# Antibody mutations against a DUF4186 family protein

The target is a DUF4186 family protein from an unclassified Methylobacterium. An antibody Fv is modeled against a largely helical site on it, rich in lysine and arginine.

Target sequence: MRHEKIREHYWSKPFDEKAAALVRKKGVDRVLSGISSRVASSIGKKANGFDGRQTKLEGNVIFYAQHATATCCRKCLSYWHDIPADRDLNPKESKYCEDLIVAYLRERLPSIESEKS

Starting antibody: VH: QVQLKESGPGLVAPSQSLSITCTVSGFSRTTDLDHWVRQPPGKGLEWLGVIFQTGRTKYNSALMSRVSISKDNSKSQVFLKMKSLQTDDTAMYYCARVEENVEDWDIEIMYWGQGTSVTVSS VL: QAVVTQESALTTSPGETVTLTCRSSTGAIDDEYDVNWVQEKPDHLFTGLIGGDPYRLPGVPARFSGSLIGDKAALTITGAQTEDEAIYFCALERSSRMVFGGGTKLTVL

Predicted complex (target, then binder):
Amino acid sequence: MRHEKIREHYWSKPFDEKAAALVRKKGVDRVLSGISSRVASSIGKKANGFDGRQTKLEGNVIFYAQHATATCCRKCLSYWHDIPADRDLNPKESKYCEDLIVAYLRERLPSIESEKS
Amino acid sequence: QVQLKESGPGLVAPSQSLSITCTVSGFSRTTDLDHWVRQPPGKGLEWLGVIFQTGRTKYNSALMSRVSISKDNSKSQVFLKMKSLQTDDTAMYYCARVEENVEDWDIEIMYWGQGTSVTVSS
Amino acid sequence: QAVVTQESALTTSPGETVTLTCRSSTGAIDDEYDVNWVQEKPDHLFTGLIGGDPYRLPGVPARFSGSLIGDKAALTITGAQTEDEAIYFCALERSSRMVFGGGTKLTVL
Repeated sequence: MRHEKIREHYWSKPFDEKAAALVRKKGVDRVLSGISSRVASSIGKKANGFDGRQTKLEGNVIFYAQHATATCCRKCLSYWHDIPADRDLNPKESKYCEDLIVAYLRERLPSIESEKS
Repeated sequence: QVQLKESGPGLVAPSQSLSITCTVSGFSRTTDLDHWVRQPPGKGLEWLGVIFQTGRTKYNSALMSRVSISKDNSKSQVFLKMKSLQTDDTAMYYCARVEENVEDWDIEIMYWGQGTSVTVSS
Repeated sequence: QAVVTQESALTTSPGETVTLTCRSSTGAIDDEYDVNWVQEKPDHLFTGLIGGDPYRLPGVPARFSGSLIGDKAALTITGAQTEDEAIYFCALERSSRMVFGGGTKLTVL
């Protein structure tokens, strides 16, 4: 992944309390289960008038992942990942985005999830 | 909308294995996961485990050595397997599906199957 | 492992407000848990009532509401009806693991 200072910030930025609490409540497996849906709903379709507005900055750890990996909008996908914004994602591109988000969350989530028993 | 139906063997001999199939219809839209729960006669509910949309599982720690959950998405089926059954495994067995939208994680809808009776007896 | 405790039985009358409670042995029930309320009617008919934080499921009468009261979770039936006679279970959910309470038998006379 290409390194940039703003994206580097997201790899160490503390999660806000809502995002952290949601991980504790739902658990890592539930969060990971939501990634495919999130990619499809936020960036799956070609760019439209809402491009650049698909992903909030906080409140959900998947949003942090999308900002950190530049999978947060179609403009970011085009600039950082050379994925054209004028068509829907194909299955390989969707998988690529999902894998980036998974990689981020697997690195970050163990540091915030309280172990349950 | 979402409907679940369990199908199992009814009667099982002690020390044998149990297999129950949950058939799900009425398609979920976003994120779902499937639980297995049992109720012994005259007793409360006992959670057995869960399978996530990804295929990962979690189990009741007291039973995890004997319980296995799997699924076949092409048939919309979820499977419960238990080994080394004893008479105290006699119960009604239920599958339950939780549906939620990842953006509305504060909303959780749980659908229950009708249950299937399993008796463990010689 | 948590033990979830509910009243074993409660009696109410049509039109009355009744509150069922759910307590965890491991501490206060707070917003880091999902609390589910499930109704059991004869013969082993389970229907979800309340899920999430706390969300009334579609088709569930408005007289049912979920809340947190002190350290406990609560199911309130405002204006109980005779068809509300049933067994009510709470389930505490965290990280998709569930622990059920023992159930409360509600009698409506």

Antibody residues carry H: or L: for the heavy or light chain, while unprefixed residues belong to the target. Numbering is sequential along each chain. Each mutant is compared with the parent, the best design so far, and its mutations are kept only where stated. All structures and effects on binding are computed, and none has been tested by experiment.

## H:F52L

Problem: H:Phe52 in CDR-H2 rests against Asp29 and Arg30. What happens when leucine replaces it?

Solution: The mutant is about level with the parent by the score. Leucine touches the same two residues, suggesting that a smaller hydrophobic side chain can do the ring's job.

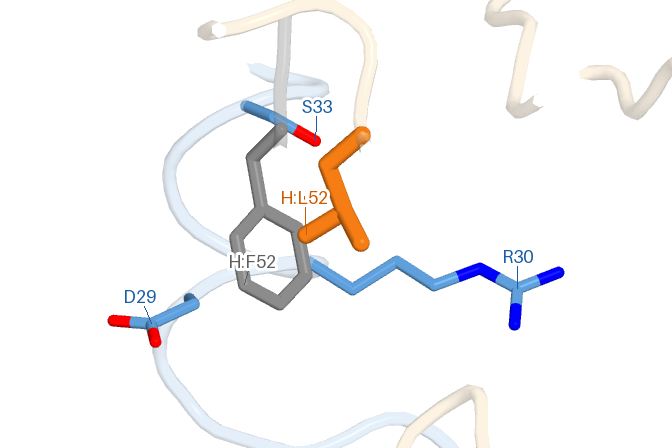
H:F52L, with the old side chain in gray, the new in orange, and target Asp29, Arg30 and Ser33 in blue. Dashes in these pictures mark polar contacts in a single prediction; the text follows the consensus of the predictions, so the two can differ.

## H:W105F + L:S95E

Problem: H:Trp105 in CDR-H3 contacts Leu22, Lys26 and Val31, while L:Ser95 in CDR-L3 shares a backbone hydrogen bond with Lys25. How do phenylalanine and glutamate fare in their places?

Solution: Predicted stability hardly changes. H:Phe105 stays by Leu22 and Lys26 but loses Val31, while L:Glu95 keeps the backbone bond and adds contact with Lys26 and Gly27. The loss and gain may offset each other.

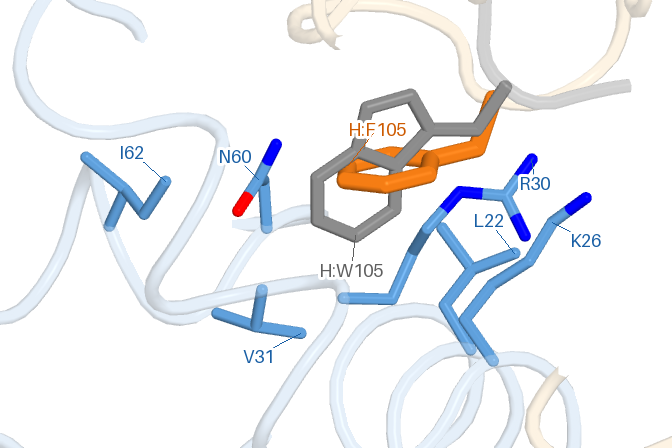
H:W105F with target Leu22, Lys26, Arg30, Val31, Asn60 and Ile62.

## H:T31N

Problem: H:Thr31 in CDR-H1 lies against Ser33. What does asparagine do here?

Solution: It is predicted to stabilize the complex, and the mutant becomes the parent. H:Asn31 hydrogen-bonds to Ser33 and touches both Ser33 and Gly34. Its amide reaches farther than threonine's hydroxyl, which probably suits this stretch of small helix residues.

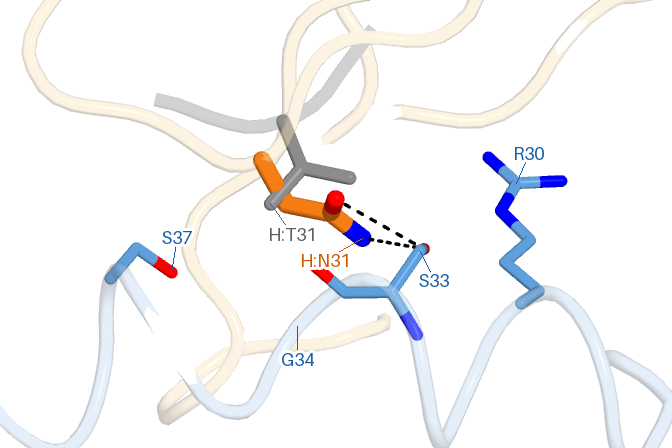
H:T31N with target Arg30, Ser33, Gly34 and Ser37.

## H:E103D + L:S95K

Problem: H:Glu103 in CDR-H3 lies against Arg38, forms a salt bridge with it and hydrogen-bonds to Ser41. L:Ser95 bonds to the backbone of Lys25. What if they become aspartate and lysine?

Solution: The pair is superior by the score, and both are carried forward. H:Asp103 keeps only the salt bridge, while L:Lys95 retains the backbone bond and also meets Lys26 and Gly27. The added packing may help, or the shorter acid may be easier to hold in place, but neither mutation can be credited alone.

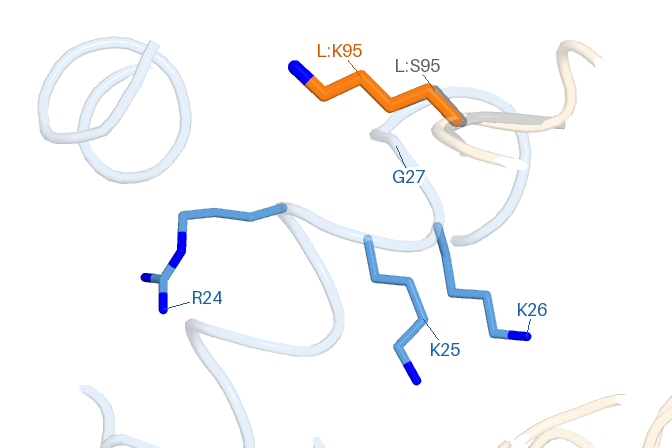
L:S95K with target Arg24, Lys25, Lys26 and Gly27.

## L:E32Y + L:D53E

Problem: L:Glu32 in CDR-L1 forms a salt bridge with Arg24, and L:Asp53 in CDR-L2 grazes Lys25. What follows from tyrosine and glutamate at these positions?

Solution: By the score, little changes. L:Tyr32 leans on Arg24 and hydrogen-bonds to it, perhaps making up for the lost charge pair. L:Glu53 finds no lasting contact.

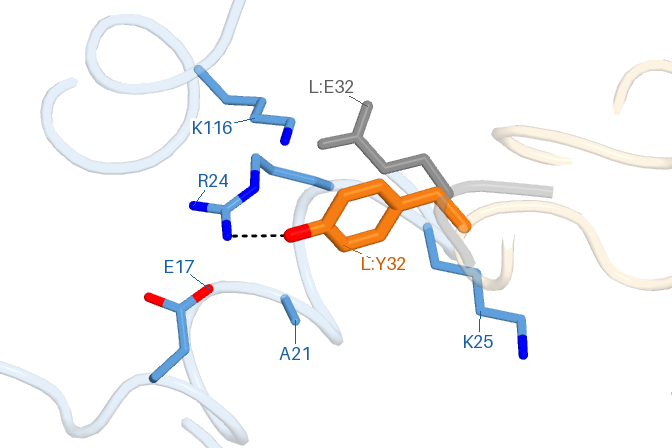
L:E32Y with target Ala21, Arg24, Lys25 and Lys116.

## L:D34S

Problem: L:Asp34 in CDR-L1 sits against Lys25 and forms salt bridges with Lys25 and Lys26. What is the effect of an uncharged serine?

Solution: The mutation is predicted to be roughly neutral. Serine loses both bridges and only brushes Lys25. Heavy-chain contacts also shift, and new hydrogen bonds to Arg30 and Ser37 may compensate.

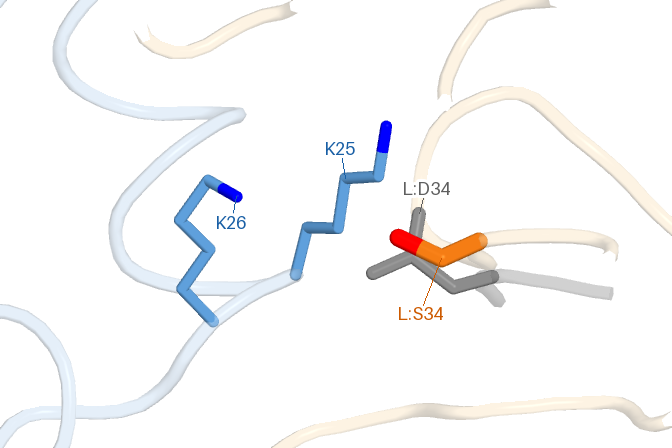
L:D34S with target Lys25 and Lys26.

## H:V102G

Problem: H:Val102 in CDR-H3 touches Gly34 and Arg38, and its backbone hydrogen-bonds to Asn60. What happens without its side chain?

Solution: Mutant and parent are comparable by the score. Glycine makes no steady target contact, and H:Glu108 and L:Ser96 lose their bonds to Arg30. H:Asn31 engages that arginine instead, possibly balancing the losses.

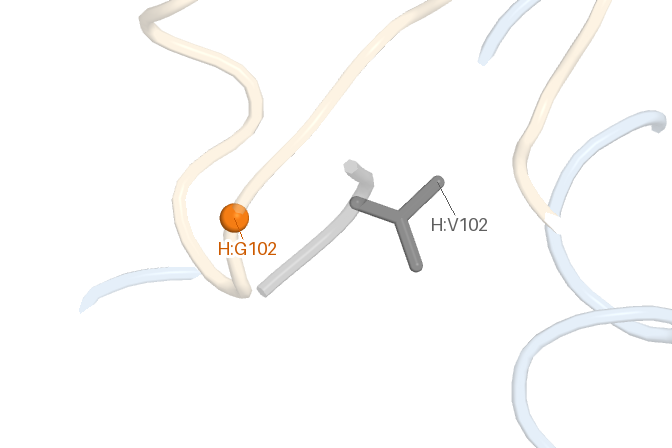
H:V102G, with the parent overlaid on the new pose and no target residue near enough to draw.

## L:D34E

Problem: L:Asp34 pairs with Lys25 and Lys26. Does lengthening it to glutamate matter?

Solution: The complex is predicted to be about as stable as before. L:Glu34 touches both lysines, but its salt bridges now go to Lys26 and Arg30. The extra reach seems merely to exchange one positive partner for another.

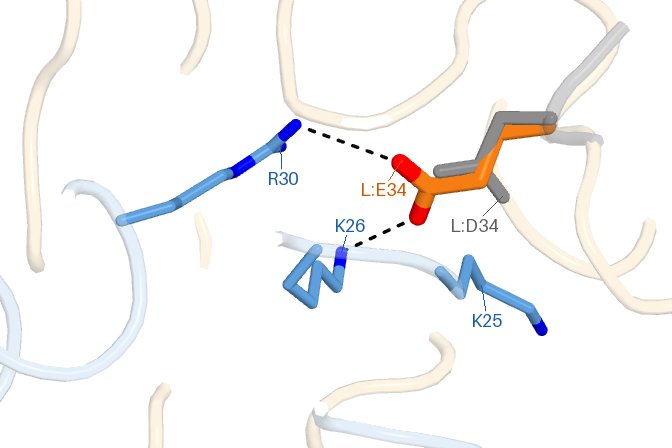
L:D34E with target Lys25, Lys26 and Arg30.

## L:Y33N

Problem: L:Tyr33 in CDR-L1 makes glancing contact with Lys25. How does asparagine compare?

Solution: It is essentially equivalent by the score. Asparagine also just skims Lys25, so the ring probably contributes little to the interface.

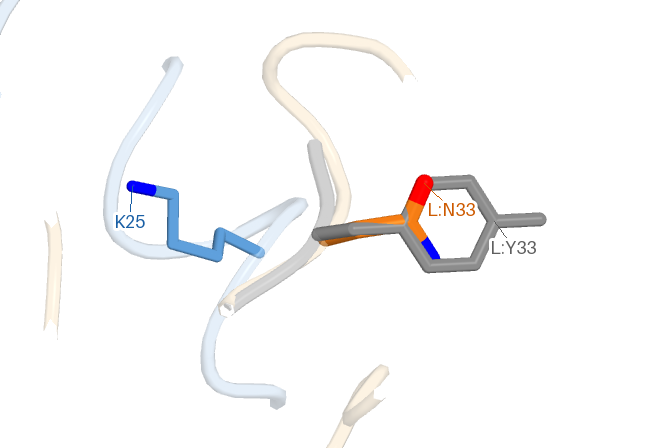
L:Y33N with target Lys25.

## L:E32L

Problem: L:Glu32 pairs its charge with Arg24. What comes of a nonpolar leucine here?

Solution: No clear change in stability is predicted. Leucine gives up the salt bridge and scarcely reaches Arg24 or Lys25. The bridge may be worth little, as is common where water competes for charged groups.

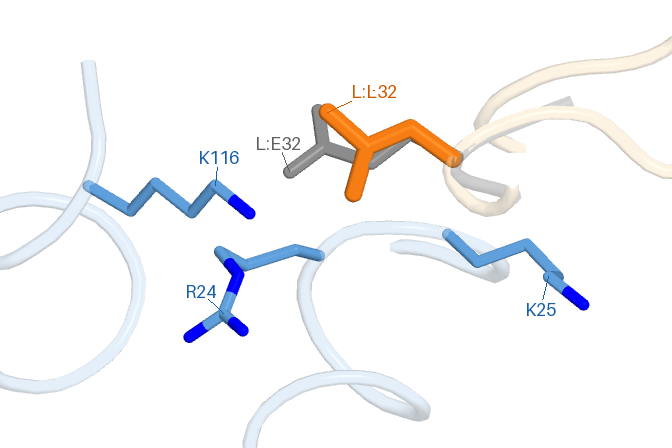
L:E32L with target Arg24, Lys25 and Lys116.

## L:D31E

Problem: L:Asp31 in CDR-L1 lightly touches Lys25 in the parent. What does a longer acid do?

Solution: The result is a near tie by the score. Glutamate's contact with Lys25 is just as faint, so the added length apparently finds no partner.

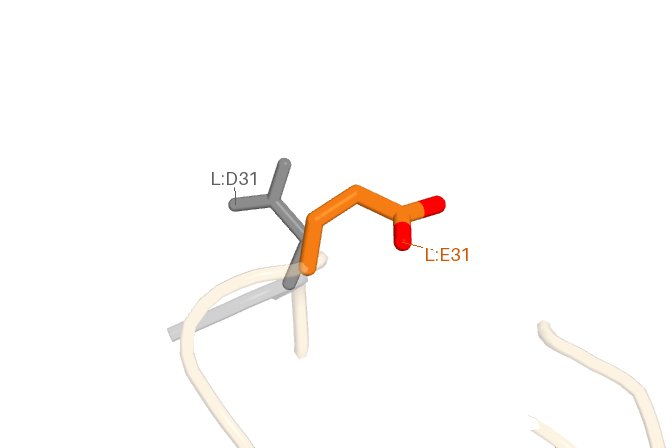
L:D31E, with no target residue near enough to draw.

## H:N31T

Problem: H:Asn31 hydrogen-bonds to Ser33 and fits against Ser33 and Gly34. What happens when threonine returns?

Solution: The reversion is predicted to destabilize the complex, so asparagine stays. Threonine touches both residues here but lacks the hydrogen bond. That points to the bond, more than the packing, as the likely source of asparagine's advantage.

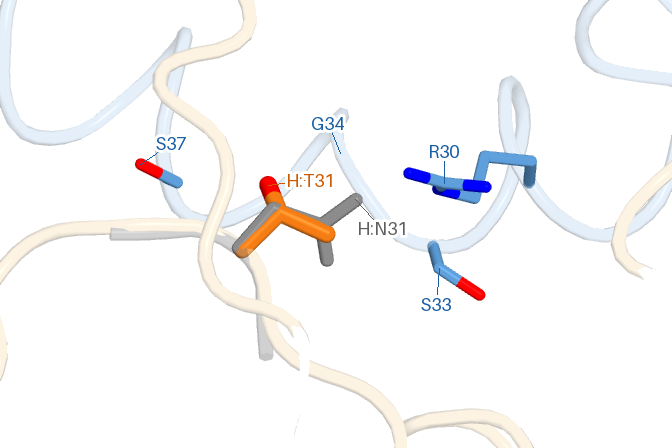
H:N31T with target Arg30, Ser33, Gly34 and Ser37.

## L:E32Y

Problem: L:Glu32 forms its salt bridge with Arg24. How does tyrosine fare without an accompanying mutation?

Solution: It is neither superior nor inferior by the score. Tyrosine again lies against Arg24 and hydrogen-bonds to it. With glutamate, leucine and tyrosine all faring alike, this position appears permissive.

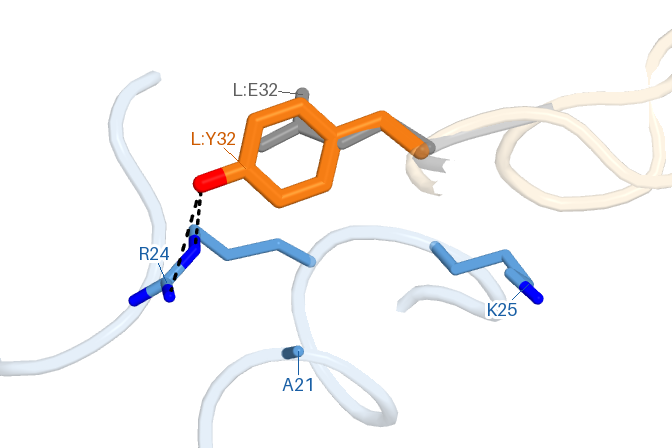
L:E32Y with target Ala21, Arg24 and Lys25.

## H:W105F

Problem: H:Trp105 contacts Leu22, Lys26, Arg30 and Val31, and its backbone hydrogen-bonds to Lys26. What does phenylalanine alone do in this parent?

Solution: The mutant is superior by the score and becomes the parent. H:Phe105 moves to another patch, against Arg38, Asn60, Ile62 and Phe63. H:Thr30, H:Asn31 and H:Gln53 gain hydrogen bonds to the target helix, while H:Val102 and L:Ser96 lose some contacts.

The hydrophobic Ile62 and Phe63 plausibly suit the smaller ring. In H:W105F + L:S95E, the ring stays near Leu22 and no gain appears, so the benefit may depend on this relocation and on the surrounding sequence.

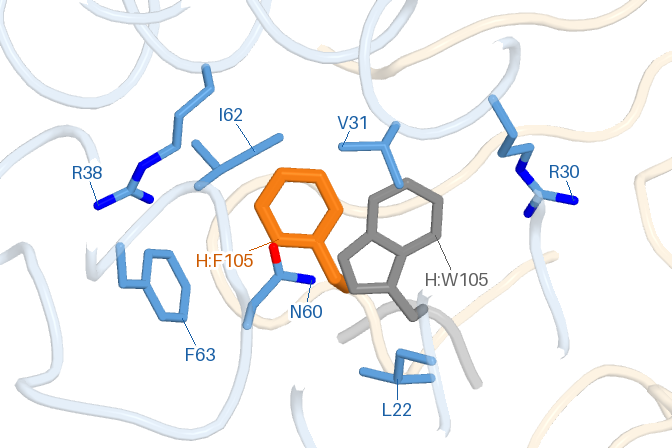
H:W105F with target Leu22, Val31, Arg38, Asn60, Ile62 and Phe63.

## H:D104E + L:D31S

Problem: H:Asp104 in CDR-H3 forms a salt bridge with Lys56, and L:Asp31 grazes Lys25. What if they become glutamate and serine?

Solution: Predicted stability stays about the same. H:Glu104 only brushes Lys56, as L:Ser31 does Lys25. H:Glu100 also loses its bridge to Lys26, while L:Ser96 regains a hydrogen bond to Arg30. The contacts do not readily explain why the lost bridges cost so little.

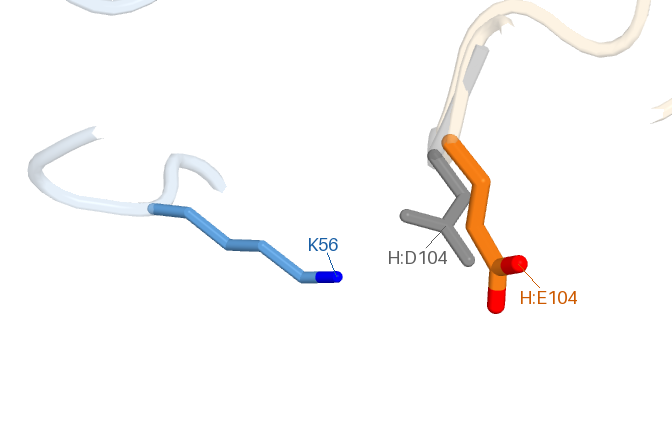
H:D104E with target Lys56.

## H:R56Y + L:Y33N

Problem: H:Arg56 in CDR-H2 rests on Asp29 and forms a salt bridge with it, while L:Tyr33 skims Lys25. How do tyrosine and asparagine compare?

Solution: By the score, this mutant roughly matches the parent. H:Tyr56 stays against Asp29, with a hydrogen bond that may stand in for the bridge. L:Asn33 remains peripheral. At Arg30, a hydrogen bond from L:Ser96 appears and one from H:Asn31 disappears.

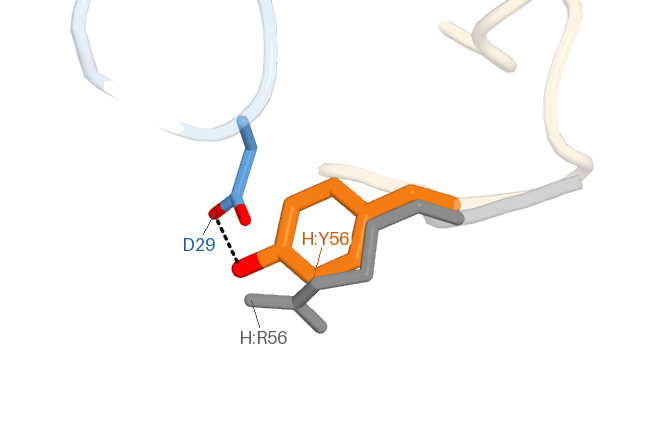
H:R56Y with target Asp29.

## H:T31N + H:E103D + H:W105F + L:S95K

The best design carries these four mutations. It is far superior to the starting antibody by the score, and its interface is predicted with confidence.

Final antibody: VH: QVQLKESGPGLVAPSQSLSITCTVSGFSRTNDLDHWVRQPPGKGLEWLGVIFQTGRTKYNSALMSRVSISKDNSKSQVFLKMKSLQTDDTAMYYCARVEENVDDFDIEIMYWGQGTSVTVSS VL: QAVVTQESALTTSPGETVTLTCRSSTGAIDDEYDVNWVQEKPDHLFTGLIGGDPYRLPGVPARFSGSLIGDKAALTITGAQTEDEAIYFCALERKSRMVFGGGTKLTVL

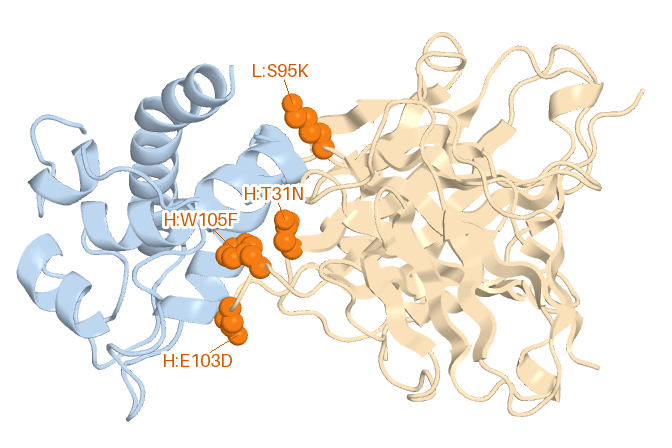
The final complex, with the target in pale blue, the antibody in pale orange and the mutated side chains as orange spheres.

## What does this target want from a binder?

The predictions favor an acidic surface facing the target's basic residues. H:Glu100 and H:Glu108 pair with Lys26 and Arg30, L:Glu93 with Arg30, and H:Asp106 with Lys18, although none of these positions is tested by mutation. Hydrophobic H:Leu33 and H:Phe52 lie against Arg30, and leucine serves about equally well at H:52.

The clearest modeled preferences are an amide at H:31 that can hydrogen-bond to Ser33, and phenylalanine at H:105 when it can reach Ile62 and Phe63. A short acid at H:103 facing Arg38 and a lysine at L:95 beside Lys26 and Gly27 are favored as a pair.

The predictions argue against threonine at H:31, and against assuming that every salt bridge matters. The substitutions tried from L:31 to L:34 make little difference even when they remove one, so that edge of the interface looks tolerant and offers little expected gain.